Client: The target is the ribonuclease VapC from Alphaproteobacteria: MTISTLVDTNVLIDILGPAEMDARRWSLAALKQTLADGPIVFSAIVWAELSKPSLGEDALARALAWLRPLCEDLPFSAAYPAGSAHNLYRMRGGRRERTLPDFLIGAHALVAGHRLLTRDPARYRSYFPGLNILSPETYPLGDD

The starting nanobody, numbered sequentially like the target, is: EVQLVESGGGLVQAGGSLRLSCVASGIDISAYFVAWYRQPPGNERDWVATILDSFTMYADSVKGRFTVSRDNAKNTLYLQMNSLEPEDTATYYCWDLLFDIWGQGTLVTVSS

In silico complex, binder last:
Amino acid sequence: MTISTLVDTNVLIDILGPAEMDARRWSLAALKQTLADGPIVFSAIVWAELSKPSLGEDALARALAWLRPLCEDLPFSAAYPAGSAHNLYRMRGGRRERTLPDFLIGAHALVAGHRLLTRDPARYRSYFPGLNILSPETYPLGDD
Amino acid sequence: EVQLVESGGGLVQAGGSLRLSCVASGIDISAYFVAWYRQPPGNERDWVATILDSFTMYADSVKGRFTVSRDNAKNTLYLQMNSLEPEDTATYYCWDLLFDIWGQGTLVTVSS
Repeated sequence: MTISTLVDTNVLIDILGPAEMDARRWSLAALKQTLADGPIVFSAIVWAELSKPSLGEDALARALAWLRPLCEDLPFSAAYPAGSAHNLYRMRGGRRERTLPDFLIGAHALVAGHRLLTRDPARYRSYFPGLNILSPETYPLGDD
Repeated sequence: EVQLVESGGGLVQAGGSLRLSCVASGIDISAYFVAWYRQPPGNERDWVATILDSFTMYADSVKGRFTVSRDNAKNTLYLQMNSLEPEDTATYYCWDLLFDIWGQGTLVTVSS
């Protein structure tokens, strides 16, 4: 059985730029495991978040080629669930700015039937309870 | 000036081995993301192998046959290619993320 996995921005940042050694080590190990489980998926939202003035799109694609990613547009069917989750977050007193991309990423994974790989699962877990999440909580590195 | 120079290509019989080298100048490859790519005749460049910190990753088509390594003292990236097959015929390139530069390539031809 294969499991498709949509990868959150924070995991890819760990392997592309400066990162704490433990975070990079976890993200690399998790990415290797997800490659063994099935295809890797990038949301258009994640791709947008990886852009930098100093890095061309072709170079970004080359750096990530080893993941053999399937790049997916945001499904229109993910938009309203993301907005609804974001509204619920705000009604519950949520005050963090720039949270809508997380809700779009979570909704994309949920409606497309992908597992989500992230280092920061809390909001995804809270607002998308049906979402299958791979994170340090569910995939801790062993001492070996 | 930043440069990458590949060498070690040539004509080899199927089942044979070659070791490719990529000598870097102007950058320290131990600190940066570097990779091997290859371009078969008439085709696009395909990823072959990546080294980052202590991790190595390989395309499925070369896994178990190719080994990437580096010698930080010589600022050199290596690709050890064993059990070569005719479909491994390509120009091989090293690539650096920091400056988005390629070497000039080294041709590998595997005859049956």

Consultant: All structures and binding effects here are predicted by computation, not measured in a laboratory.

Client: The first trial is W95D+D100L, in the nanobody's CDR3. What happens?

Consultant: The starting design, our first template, has no reliable docking position, so neither residue has known contacts. The pair is predicted to impair binding. Placement stays uncertain, leaving no structural explanation.

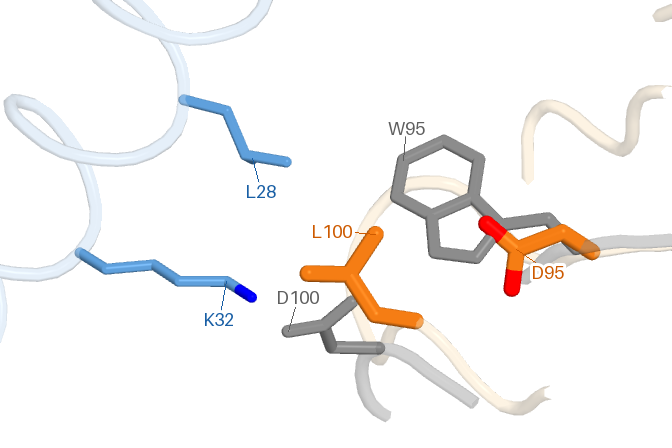
W95D+D100L near target L28 and K32, with the old binder laid onto the new pose; old side chains are gray, new ones orange and target residues blue. Only one of the repeated predictions is pictured each time, with dashes for its possible hydrogen bonds; the description keeps to bonds found in a majority of the models.

Client: What about D53W+M57D, in CDR2?

Consultant: These residues also lack assignable partners. Predicted affinity falls, and the nanobody still finds no dependable pose.

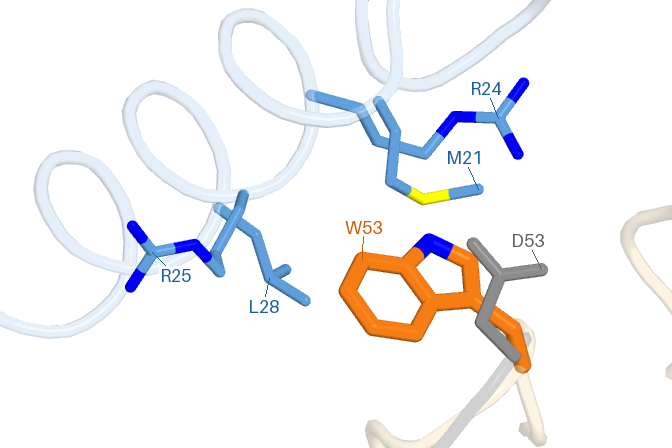
D53W with target M21, R24, R25 and L28.

Client: And D53L+D100E?

Consultant: Neither aspartate has an established contact. The modelled interface deteriorates, with docking too uncertain to say why.

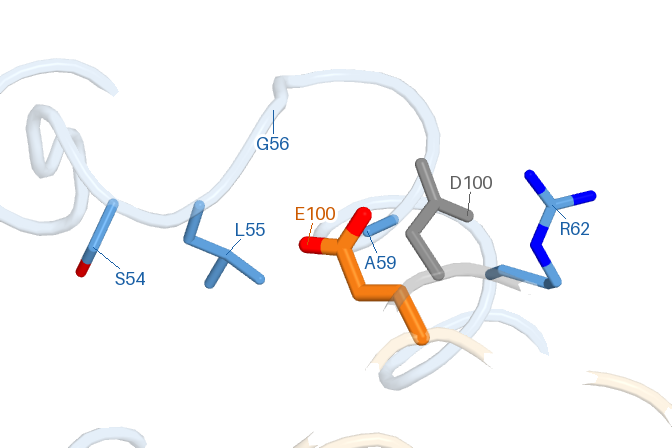
D100E with target L55, A59 and R62.

Client: How does W95D+D100V fare?

Consultant: Starting from the same unplaced residues, it is predicted to destabilize the complex. The pose remains unresolved, and the starting design stays the template.

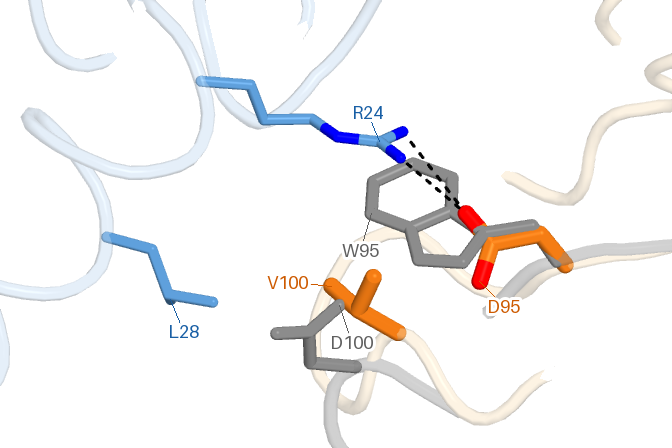
W95D+D100V near target R24 and L28, with the old binder laid onto the new pose.

Client: What does F33L do, in CDR1?

Consultant: F33 has no defined partner. Predicted affinity rises sharply, and a credible pose appears, with L33 against A63 on a target helix. Leucine is still hydrophobic but smaller and more flexible, so it may fit where the ring cannot. This becomes the template.

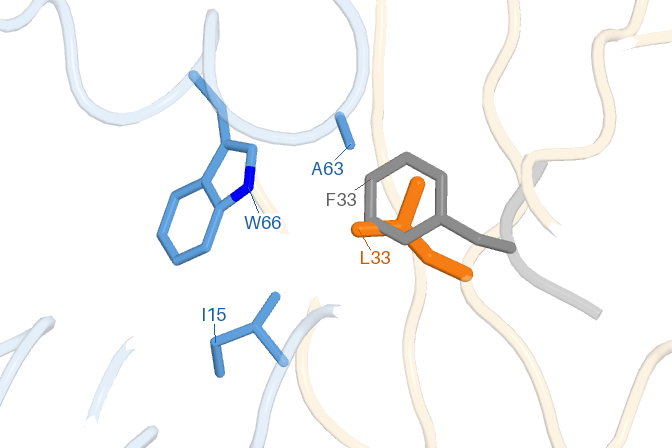
F33L with target I15, A63 and W66.

Client: Staying in CDR1, what about A31D?

Consultant: A31 hydrogen-bonds through its backbone to target R24. Predicted affinity is essentially unchanged. D31 keeps that bond, which probably depends little on the side chain, and the template retains alanine.

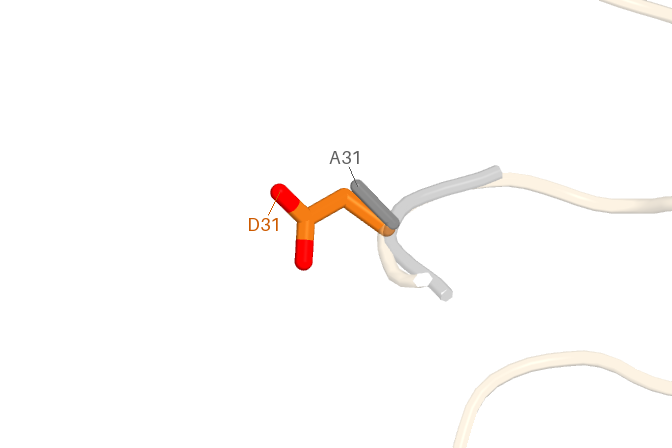
Close-up of A31D, with no target residue near enough to draw.

Client: What comes of S54D+M57E in CDR2?

Consultant: S54 makes no lasting contact, while M57 lies against target W66. The pair is predicted to improve binding, and both enter the template. E57 still rests on W66, and D54 has no steady partner. Added negative charge may suit a site bearing several basic residues, but no new contact explains the gain or singles out either substitution.

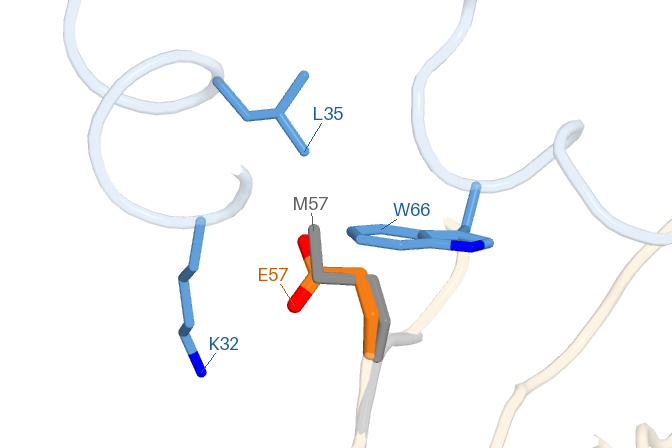
M57E with target K32, L35 and W66.

Client: And D53N+E57D?

Consultant: In the template, D53 forms a salt bridge with target R24, and E57 leans on W66. The modelled interface deteriorates severely, and the pose becomes unreliable. Asparagine lacks the charge for that bridge, and aspartate offers less carbon chain to lay against a ring. Either could be responsible.

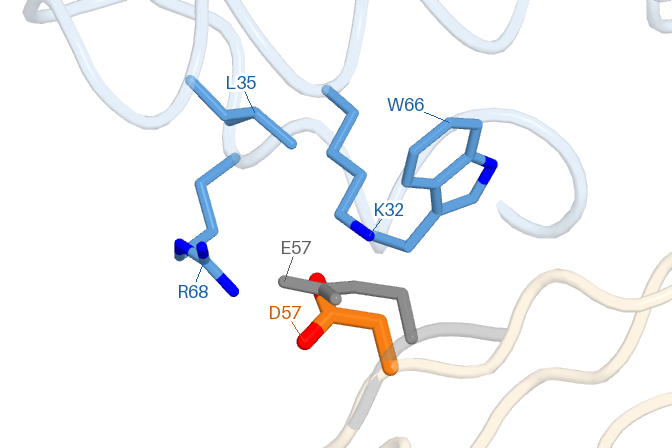
E57D with target K32, L35, W66 and R68.

Client: What happens with Y58F+D100F?

Consultant: Y58, in CDR2, only grazes target R68. D100 sits against target A59 and forms a salt bridge with R62. Predicted affinity falls steeply, and no trustworthy pose survives. Replacing the arginine's charged partner with a bulky ring seems the likelier cause, though Y58F may contribute.

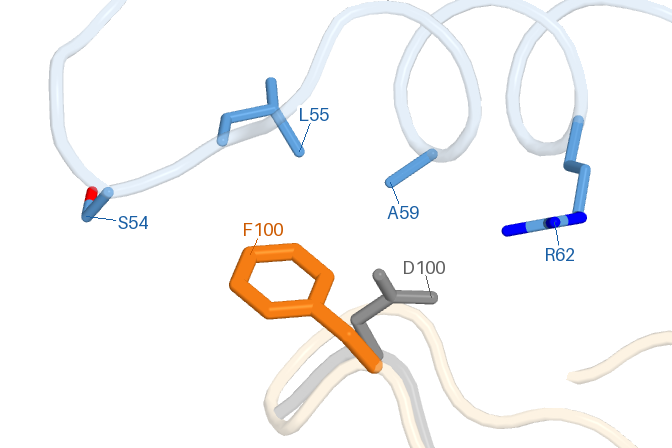
D100F with target L55, A59 and R62.

Client: How about F55L+L97F?

Consultant: F55, in CDR2, nestles against target L28, K32 and W66, while L97, in CDR3, meets target L16 and A63. The modelled interface is about as good as before, so the template stands. The new leucine keeps the same partners, F97 additionally reaches the target's L55, and binder D53 now touches target L28. Both positions seem to accept either hydrophobic shape, unless opposing effects cancel.

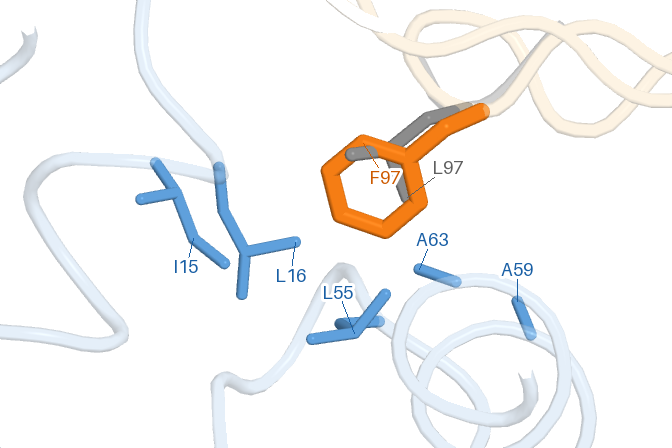
L97F with target I15, L16, L55, A59 and A63.

Client: What does E57Q+D100T give?

Consultant: E57 contacts target W66, and D100 contacts A59 while pairing with R62. This is predicted to destabilize the complex greatly. Q57 and T100 still touch W66 and A59 respectively, but the salt bridge is gone. That points to the charge at 100, although neutralizing E57 could also matter.

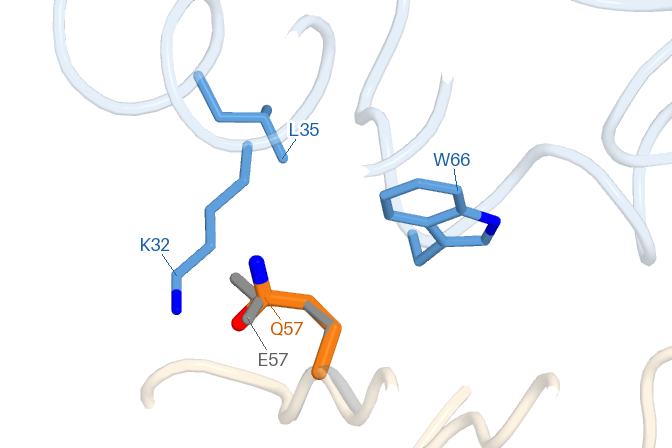
E57Q with target K32, L35 and W66.

Client: And F55L+T56R, both in CDR2?

Consultant: F55 lies against target L28, K32 and W66, and T56 just brushes K32. Predicted affinity rises, and this becomes the template. Binder L55 keeps all those partners, while R56 finds no steady one. Binder D53 gains contact with target L28, and binder Y32 loses target P18. The loop may settle better, but the D53 contact also appeared with F55L+L97F without benefit, so the cause is unclear.

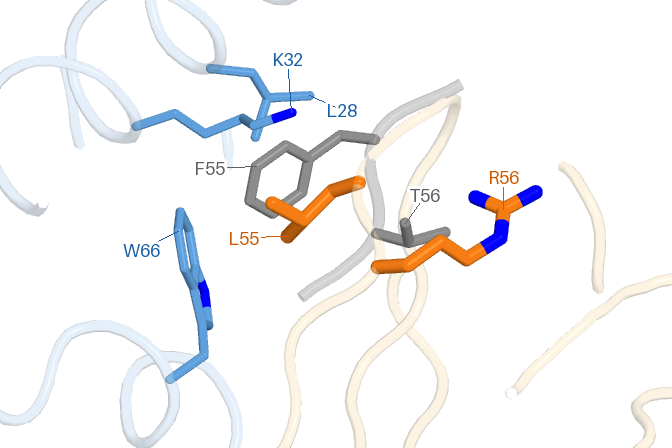
F55L+T56R with target L28, K32 and W66.

Client: What is the effect of D53H+Y58F?

Consultant: D53 now bridges to target R24 and touches L28, while Y58 makes a backbone hydrogen bond to R68. The pair is predicted to impair binding. F58 preserves its bond, but H53 trades the salt bridge for a hydrogen bond and packing with R24. Binder L52 also loses target I15 and R24, and D100 loses A59. A larger, mostly neutral histidine probably anchors the loop less well.

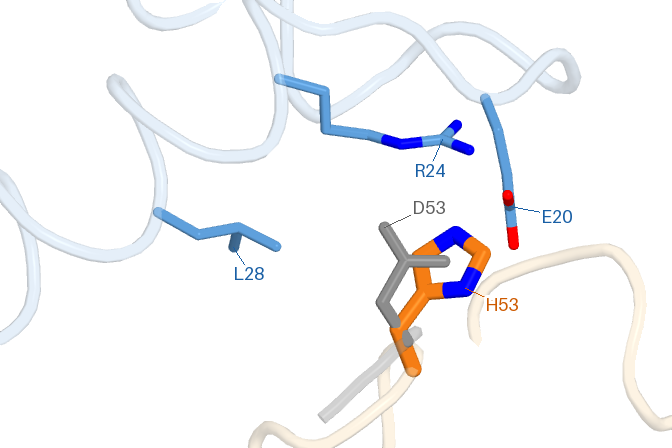
D53H with target E20, R24 and L28.

Client: Back in CDR1, what about D28I+A31G?

Consultant: D28 has no persistent partner, and A31 has its backbone bond to target R24. Predicted binding holds roughly level. I28 stays free of the target and G31 keeps the bond, suggesting that neither side chain matters much. Neither substitution is kept.

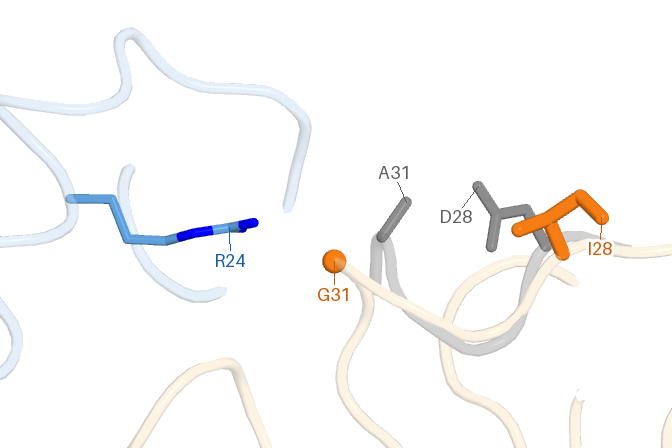
D28I+A31G with target R24.

Client: And A31N?

Consultant: Alanine's contact is again the backbone bond to target R24. The modelled interface neither improves nor deteriorates appreciably. Asparagine makes the same bond, apparently adding nothing, so A31 stays.

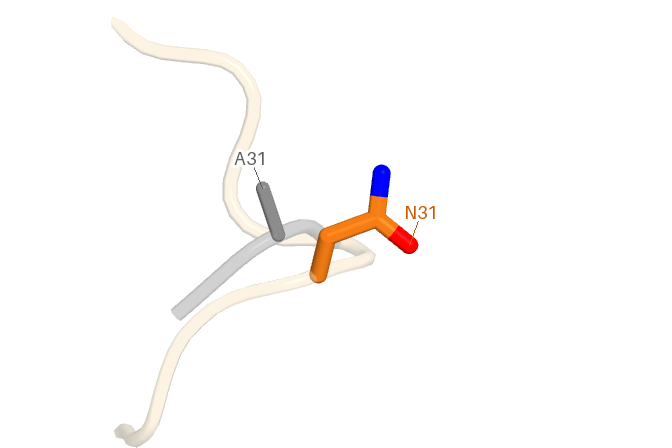
Close-up of A31N, with no target residue near enough to draw.

Client: How does A31G+L97Y turn out?

Consultant: A31 bonds to target R24, and L97 sits against target L16 and A63. Predicted affinity falls. Y97 keeps those partners and reaches the target's L55, but G31 only skims R24, and binder L52 loses contact with that arginine. Since phenylalanine seemed tolerated at 97, tyrosine's hydroxyl may sit poorly in this nonpolar patch and shift the nanobody.

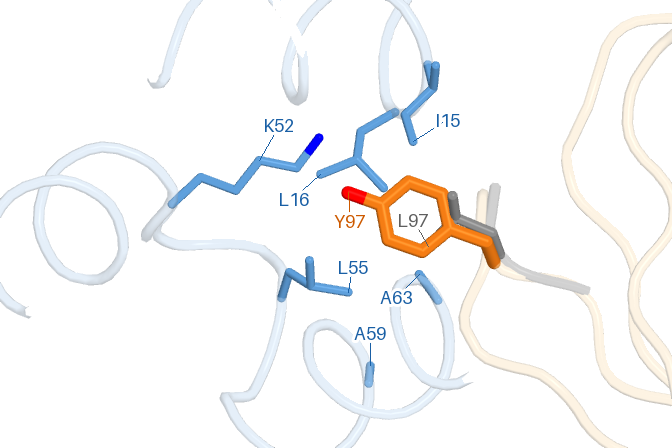
L97Y with target I15, L16, K52, L55, A59 and A63.

Client: What about A31G alone?

Consultant: It removes the methyl group from the residue whose backbone binds target R24. Predicted affinity stays about the same, and the template is unchanged. The bond survives, which implicates L97Y, alone or combined with glycine, in the preceding loss.

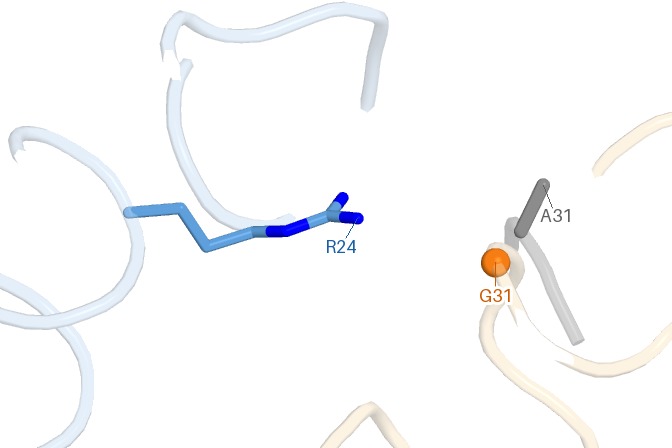
A31G with target R24.

Client: Which design is best overall?

Consultant: The template carrying F33L+S54D+F55L+T56R+M57E. It has a confidently modelled interface and is predicted to bind far better than the start.

Its sequence is: EVQLVESGGGLVQAGGSLRLSCVASGIDISAYLVAWYRQPPGNERDWVATILDDLREYADSVKGRFTVSRDNAKNTLYLQMNSLEPEDTATYYCWDLLFDIWGQGTLVTVSS

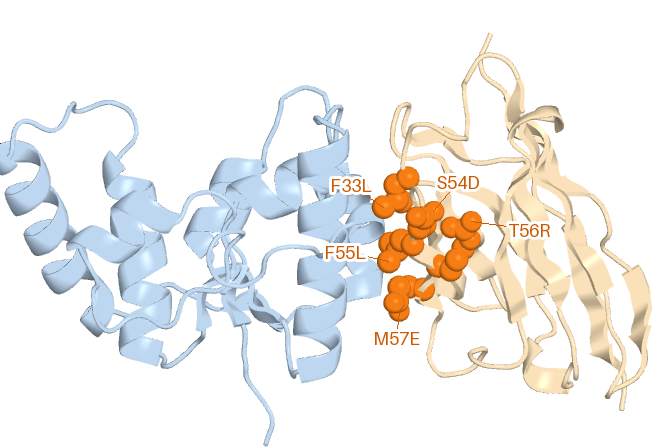
The whole final complex, with the target pale blue, the binder pale orange and side chains that differ from the start as orange spheres.

Client: So what does this target want from a binder?

Consultant: The predictions favor hydrophobic contact with its helices, flanked by acidic partners for its arginines. The clearest preference is leucine over phenylalanine at binder position 33, against target A63. Binder L52 covers target I15, R24 and L28; binder L55 covers L28, K32 and W66; W95 covers A59, R62 and A63; and L97 covers L16 and A63. Binder W47, T50 and E57 also gather around target W66.

Aspartates are favored at binder positions 53 and 100, facing target R24 and R62. Every variant replacing either is predicted to bind worse, though each carries a second substitution. The framework contributes too, with Y37 and W102 meeting target R62 and D60 pairing with R68, although these positions are untested. Binder positions 31 and 58 bond through their backbones, and 31 accepts several small or polar residues.

The predictions favor keeping D54, R56 and E57, without separating their contributions. They argue against losing either arginine-facing aspartate, against phenylalanine at 33, and probably against tyrosine at 97.